Researcher: The target is a nucleotidyltransferase domain-containing protein from the Terrabacteria group: MGAEGAREPVTAGAENAPHTGATGIPDQVRSALRACFQAYPWVKRVLVFGSRARGDAEERSDIDLAVEAPGASEHQWLELYFAIEELDTLLKIDLVRLEHASDELRREILSHGVTVYERS

The starting design is an 87-residue minibinder: SEEELERRAERLLRAAFREAERIRDPDEAMELWREVKRALREIFREVLRQSDDPAKILKRFKENKRRLRKGILEVIDRVREEERRRQ

Backbone model:
């Protein structure tokens, strides 16, 4: 098997029995998240961090997401926040706006986060 | 107003948890979660449009949603324990 990056676009999310992809996010929720982010052109990239990125998440673990959204207005951010809150899941989804995160948190996310969505 | 928002949210949650006492099916719990989450959002969106402090309103919404989520998970745990006892 090649490096994780070489495998990930095709196999990690599509082939696995939805519980163990590279993001650690259940497939149904991951798909809903990606569809949601696609609807907001100003969202550039989203990374999962925390336990799901480390691979030690439990079934009810939070989904910690960092959103790269340079230039987004406060109202645009709130629209995304509410869209995420409408997703049909009981998992707690925590959004962090990457541009507003502390330097320490930003470094953690960029060093160890796993990309969930990136606009092409 | 913020006081009215909190009263509406509190009434909604209290009613939801009374209904939850009768739930015997995880699908019903999920439906209740969806309905109440939607209703909470509408309450908070109404006030948010008028607010000069959207971060405060968002914080309150998150707190109320967390309370709802906790209650729904407790219902699901109860229903699953009841299923195990029947087996």
């Amino acid at each position: 098997m090649g490096a994780e990056g070489a495998r990930e676009p095709v196999t990690a999310g599509a082939e696995n029995a939805p519980h163990t992809g590279a993001t650690g996010i259940p497939d149904q929720v991951r798909s809903a998240l990606r569809a949601c982010f696609q609807a907001y052109p100003w969202v550039k990239r989203v990374l999962v961090f925390g336990s799901r990125a480390r691979g030690d998440a439990e079934e009810r673990s939070d989904i910690d997401l960092a959103v790269e959204a340079p230039g987004a207005s406060e109202h645009q951010w709130l629209e995304l926040y509410f869209a995420i809150e409408e997703l049909d899941t009981l998992l707690k989804i925590d959004l962090v706006r990457l541009e507003h995160a502390s330097d320490e948190l930003r470094r953690e996310i960029l060093s160890h986060g796993v990309t969930v969505y990136e606009r092409s | 107003s913020e006081e009215e928002l909190e009263r509406r949210a509190e009434r909604l949650l209290r009613a939801a948890f009374r209904e939850a006492e009768r739930i015997r099916d995880p699908d019903e719990a999920m439906e209740l979660w969806r309905e109440v989450k939607r209703a909470l959002r509408e309450i908070f969106r109404e006030v948010l449009r008028q607010s000069d402090d959207p971060a405060k309103i968002l914080k309150r919404f998150k707190e109320n949603k967390r309370r709802l989520r906790k209650g729904i998970l407790e219902v699901i745990d109860r229903v699953r324990e009841e299923e195990r006892r029947r087996q």

How does it sit on the target?

Modeller: It has no reliable placement. All structures and binding outcomes here come from computation rather than measurement.

Researcher: What happens with binder substitutions W to S at position 33, in helix 2, and L to D at position 58, in helix 3?

Modeller: The mutant ranks worse, so the start remains our template, the best design so far. Neither docks convincingly, so contacts cannot explain the difference.

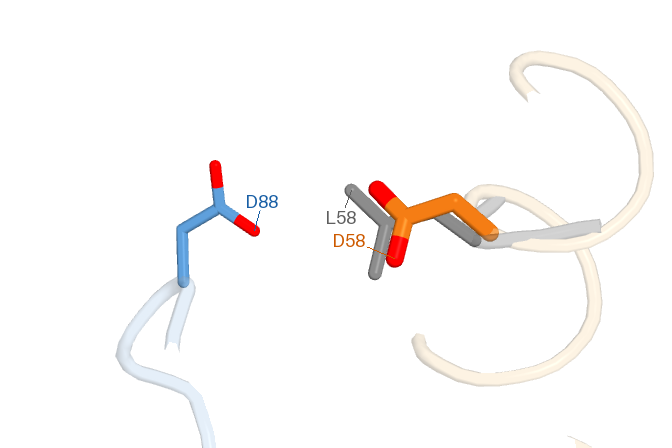
L to D at position 58 near target D88, with the old binder overlaid on the new pose (old side chain gray, new orange, target blue). Dashes in these pictures mark polar contacts in a single prediction; the text follows the consensus of the predictions, so the two can differ.

Researcher: And R to Q at both positions 34 and 69?

Modeller: That is expected to hurt. Helices 2 and 3 each lose a positive charge, but placement stays too uncertain to suggest a cause.

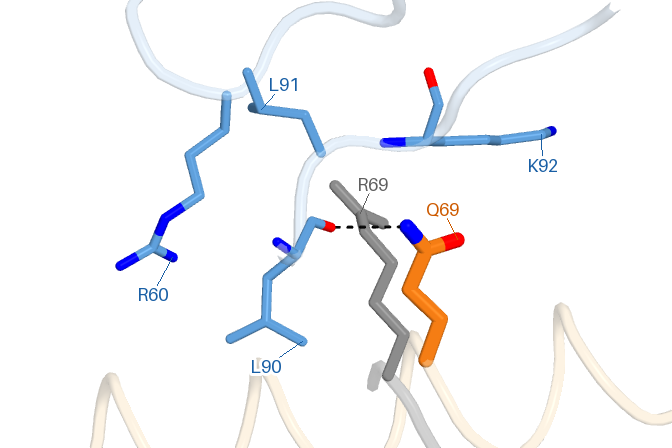
R to Q at position 69, with target R60, L90 and K92.

Researcher: What about K to R at position 37 and L to I at position 73?

Modeller: It ranks about level, so the template stays. Binder R37 hydrogen-bonds to the backbone of target E85, E86 and L87, and I73 grazes target R60, without evident benefit.

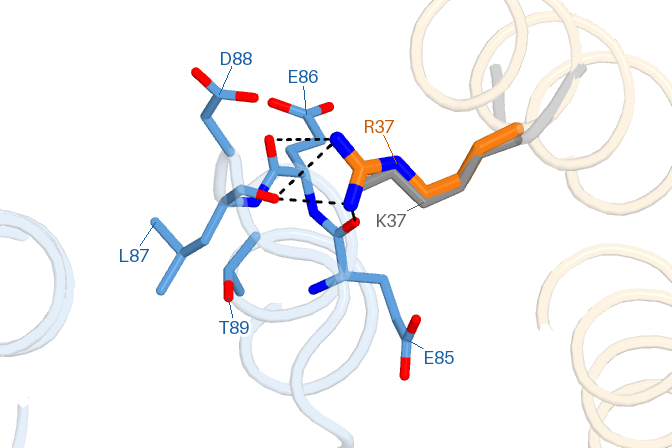
K to R at position 37, with target residues E85 through T89.

Researcher: And R to D at position 66, in helix 3?

Modeller: This is predicted to boost binding greatly and becomes the template. The previously unsettled binder now has D66 just reaching target K92. So light a contact explains little, but replacing a positive side chain with a negative one plausibly removes repulsion from that lysine.

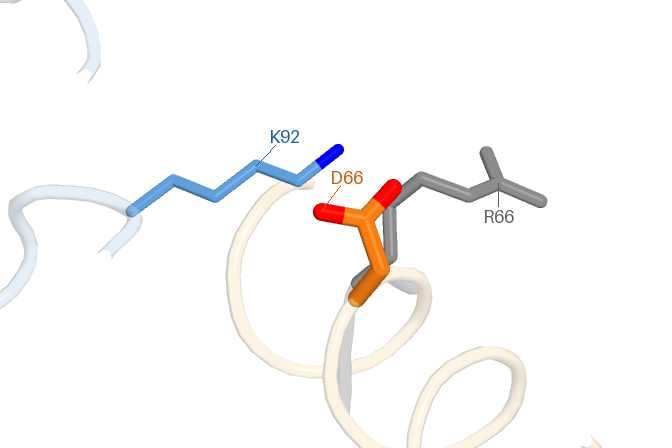
R to D at position 66, with target K92.

Researcher: How about K to M at position 65 and E to R at position 74?

Modeller: The mutant ranks better, and both helix 3 substitutions carry forward. Binder K65 formed a salt bridge with target E85, which M65 only brushes. Binder R69 now pairs with E85 instead, D66 bridges to target K92, and W33 rests against target T89. Removing the lysine may free E85 for R69, though position 74 could contribute despite making no lasting contact.

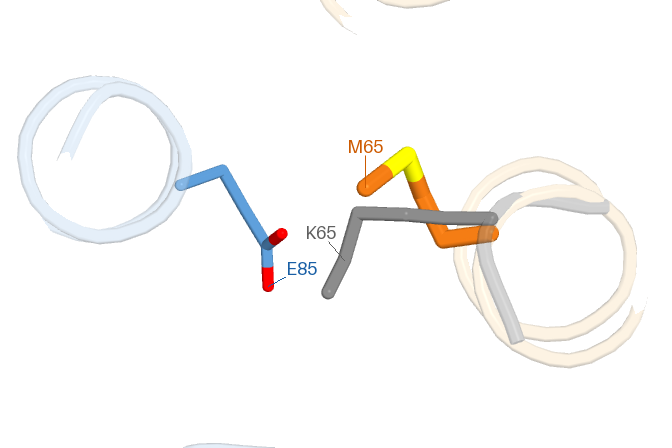
K to M at position 65 near target E85, with the old binder overlaid on the new pose.

Researcher: What does D to S at position 77 do?

Modeller: It is predicted to diminish binding. Binder D77's salt bridge to target R60 disappears, as does L73's contact with that arginine. New contacts with target H75 and E85 apparently cannot replace the charge pair.

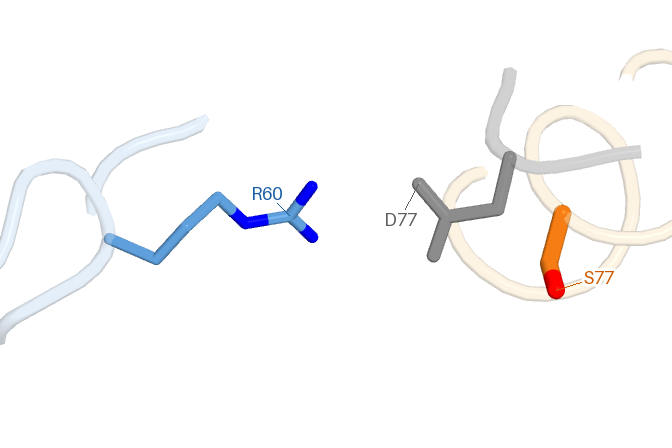
D to S at position 77, with target R60.

Researcher: And D to K at position 66 with R to I at position 69?

Modeller: That ranks far worse, and the binder loses its defined placement. In the template, D66 pairs with target K92, while R69 bridges to target E85 and hydrogen-bonds to the backbone of target L90. Lysine probably repels K92, and isoleucine's side chain can make neither polar bond.

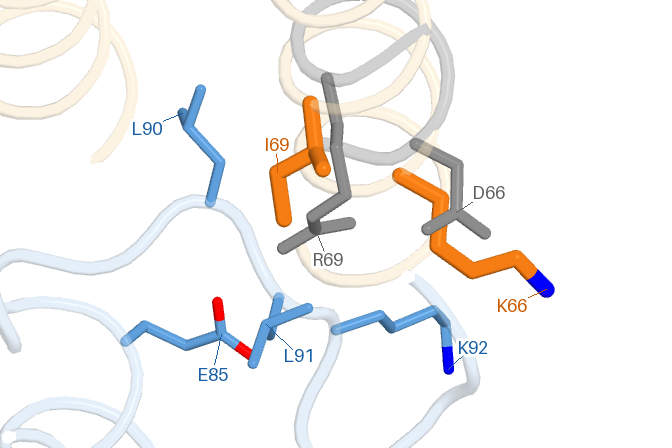
D to K at position 66 and R to I at position 69, with target E85, L90 and K92.

Researcher: What of L to I at position 58 and M to R at position 65?

Modeller: This mutant is predicted to bind more weakly. Binder I58 keeps target L78 and Y81 and adds F82. Binder R65 bridges to target E85, but R69 loses that bridge and W33 loses its packing against target T89. A positive charge at 65 may compete with R69.

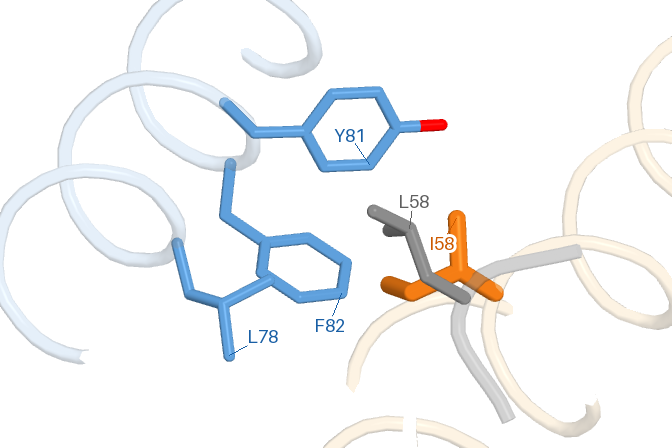
L to I at position 58, with target L78, Y81 and F82.

Researcher: In helix 2, what about M to I at position 30 and K to Y at position 37?

Modeller: Together they are expected to hurt badly. Binder position 30 loses contact with target L90. Y37 bonds to the target backbone at E86, where lysine reached E85 and L87, and binder W33 loses its hydrogen bond to target T89. The hold on this loop seems to loosen.

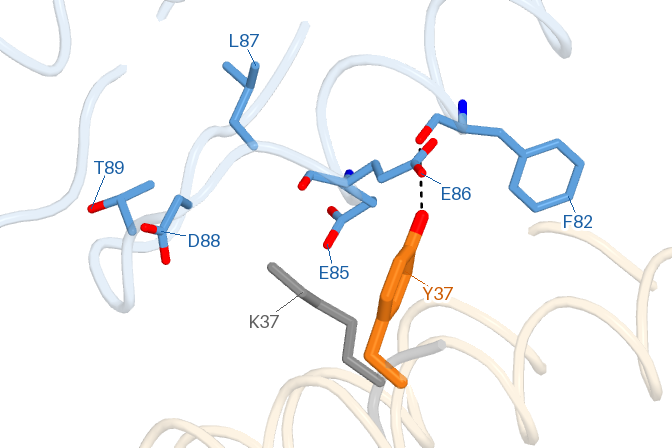
K to Y at position 37, with target E85, E86 and L87.

Researcher: And A to Y at position 55 with L to D at position 73?

Modeller: It ranks far worse. Binder L73 lay against target R60 and L90, whereas D73 forms a salt bridge with R60 but leaves L90. Y55 loses alanine's faint contact with target E74. A charge pair may be a poor trade for nonpolar packing here, though either substitution could be responsible.

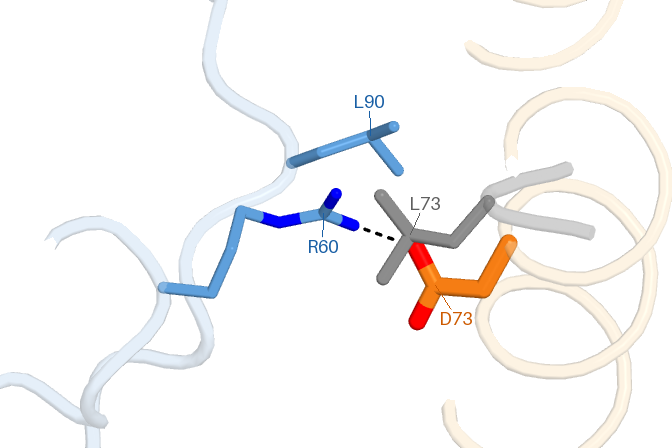
L to D at position 73, with target R60 and L90.

Researcher: How do K to R at position 37 and L to M at position 58 fare?

Modeller: Predicted binding is essentially unchanged, so neither is kept. Binder R37 retains lysine's backbone bonds and adds a salt bridge to target D88, while M58 adds target F82. Extra contacts need not improve a design.

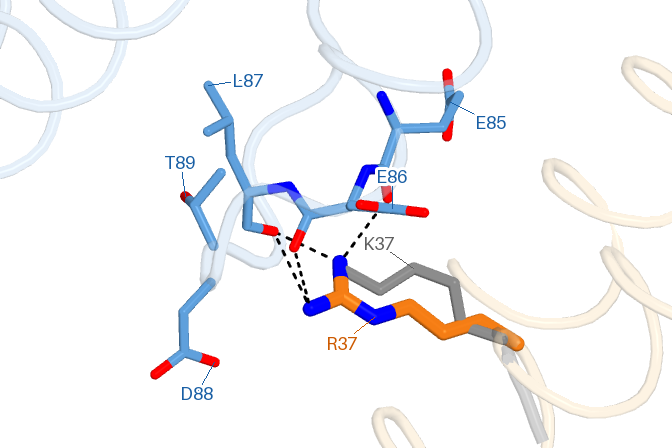
K to R at position 37, with target residues E85 through T89.

Researcher: And R to S at position 34 with I to T at position 76?

Modeller: They are predicted to diminish binding sharply. Short, neutral serine cannot keep binder R34's salt bridge with target D88. Position 76 skims target R60 and L90 either way, so the lost bridge is the more visible explanation, though threonine might also weaken helix 3.

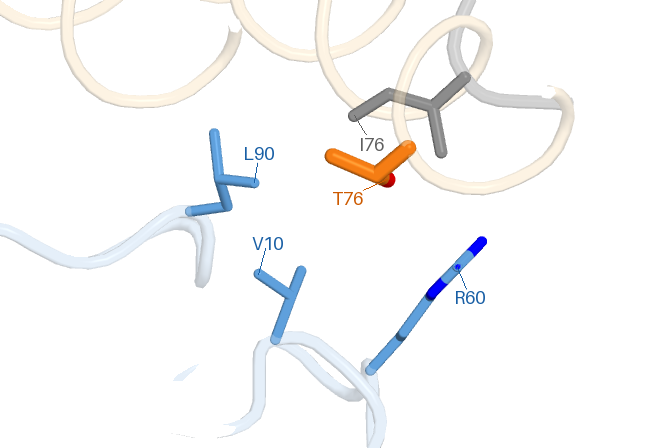
I to T at position 76, with target V10, R60 and L90.

Researcher: What about P to G at position 54 and D to Q at position 77?

Modeller: The mutant ranks worse. Binder P54 sat against target E74, while glycine only grazes target L78. Q77, like serine earlier, loses the bridge to target R60, again suggesting that the negative charge matters.

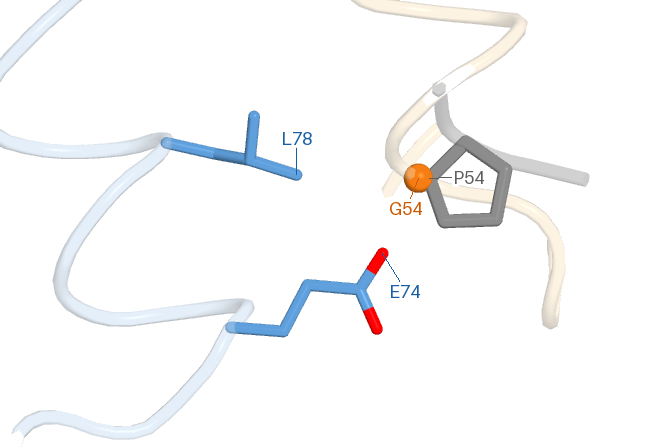
P to G at position 54, with target E74 and L78.

Researcher: And D to L at position 66 with D to H at position 77?

Modeller: This is predicted to bind far more weakly, with no dependable pose. The acids that paired with target K92 and R60 are both gone, probably unmooring helix 3.

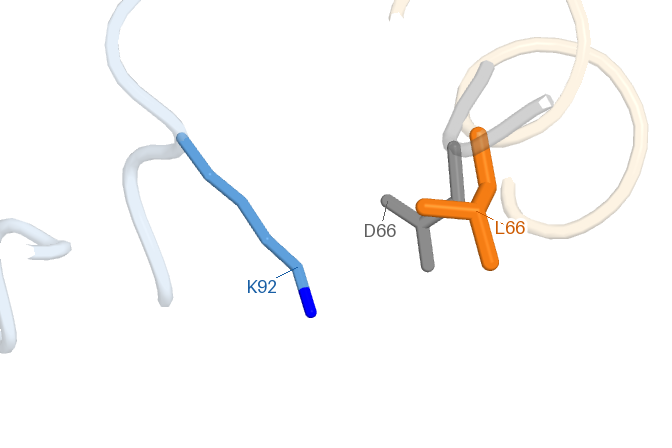
D to L at position 66, with target K92.

Researcher: What follows from M to E at position 30 and D to Q at position 66?

Modeller: The pair is expected to hurt. Binder Q66 still touches target K92, but without a salt bridge. Charged E30 scarcely reaches target L90, a nonpolar partner presumably better suited to methionine.

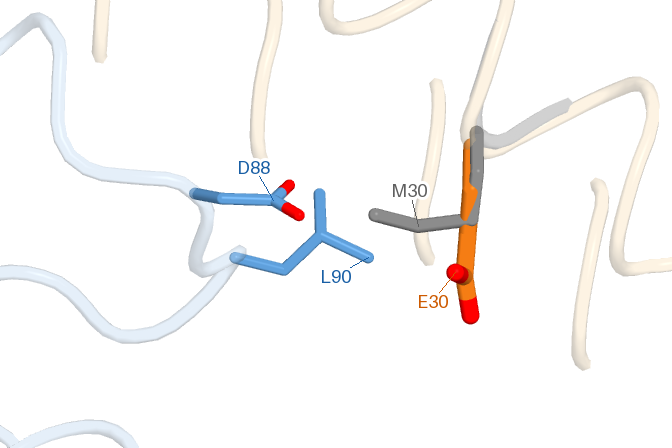
M to E at position 30, with target D88 and L90.

Researcher: And W to Y at position 33 with L to I at position 58?

Modeller: It ranks about the same, leaving the template in place. Like tryptophan, binder Y33 lies against target T89 and L90 and hydrogen-bonds to T89's backbone, so either ring seems to serve. I58 again adds target F82, while binder R69 loses its backbone bond to target L90.

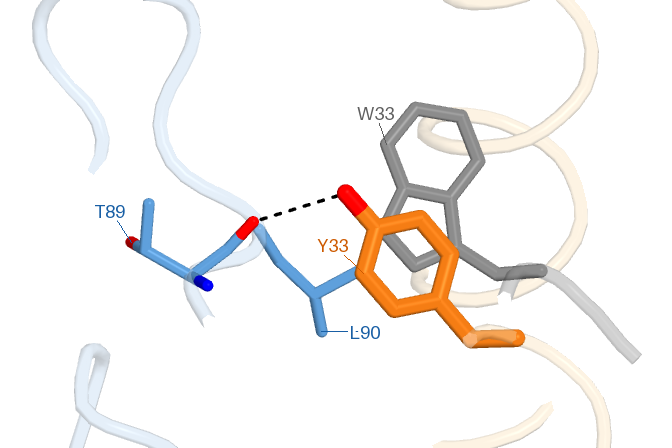
W to Y at position 33, with target T89 and L90.

Researcher: How about R to Y at position 45 and K to W at position 62?

Modeller: Weaker binding is predicted. These positions still meet target F82 and Y81, respectively, while packing against target E85 and E74 thins elsewhere. The contacts give no clear cause.

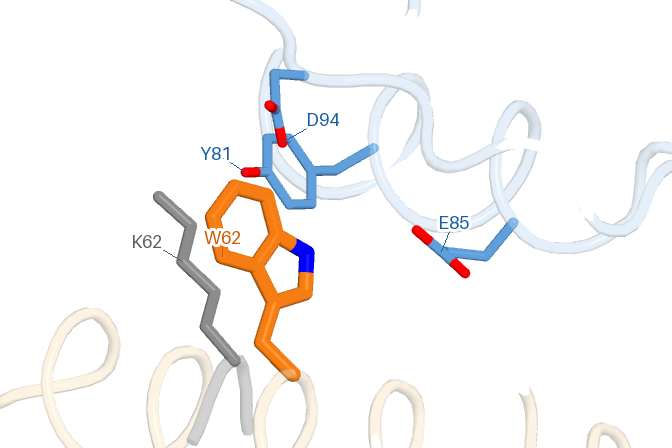
K to W at position 62, with target Y81, E85 and D94.

Researcher: And P to F at position 54 with F to Y at position 61?

Modeller: This mutant is predicted to bind more tightly and becomes the template. In helix 3, the larger F54 covers target H75 as well as E74, while Y61 keeps target F82 and E85 but leaves Y81. Binder L48 shifts from target F82 to H75, and M65 settles against target E85. Better coverage around H75 may help, but neither substitution can take sole credit.

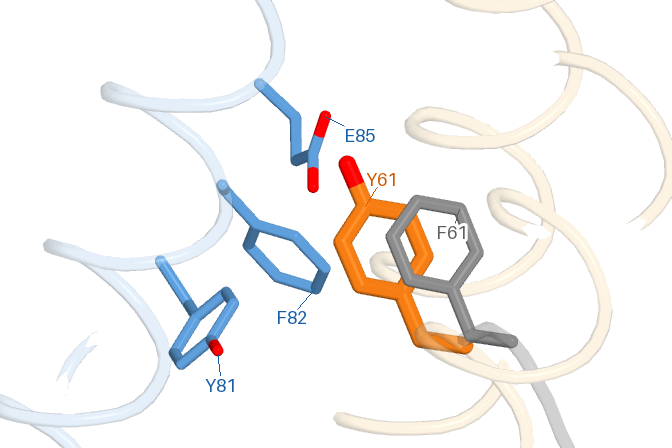
F to Y at position 61, with target Y81, F82 and E85.

Researcher: Which design is best overall?

Modeller: That one, which ranks far better than the start. It carries F54, Y61, M65, D66 and R74: SEEELERRAERLLRAAFREAERIRDPDEAMELWREVKRALREIFREVLRQSDDFAKILKRYKENMDRLRKGILRVIDRVREEERRRQ

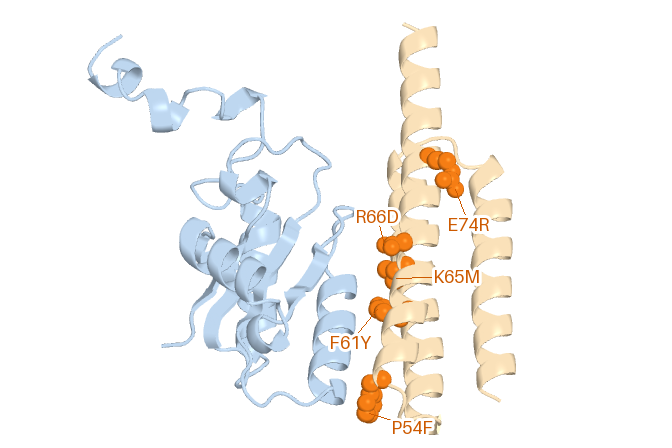
The final complex, with the target pale blue, the binder pale orange and side chains that differ from the start as orange spheres.

Researcher: What does this target want from a binder?

Modeller: The predictions favor complementary charges on helices 2 and 3: acids at binder positions 66 and 77 for target K92 and R60, and arginines at 34 and 69 for target D88 and E85. The acids have the clearest support, since each was changed alone.

They also favor nonpolar residues at 30 and 73 against target L90, a hydrogen-bonding aromatic at 33, and lysine or arginine at 37 reaching the target backbone. Binder F44, L48, F54, L58 and Y61 supply bulky, largely nonpolar cover for the target helix bearing H75, L78, Y81 and F82.

The predictions argue against positive charge at 66 and against neutralizing 77. Less certainly, because those substitutions came in pairs, they discourage a positive residue at 65, a short one at 34, and acids at 30 or 73.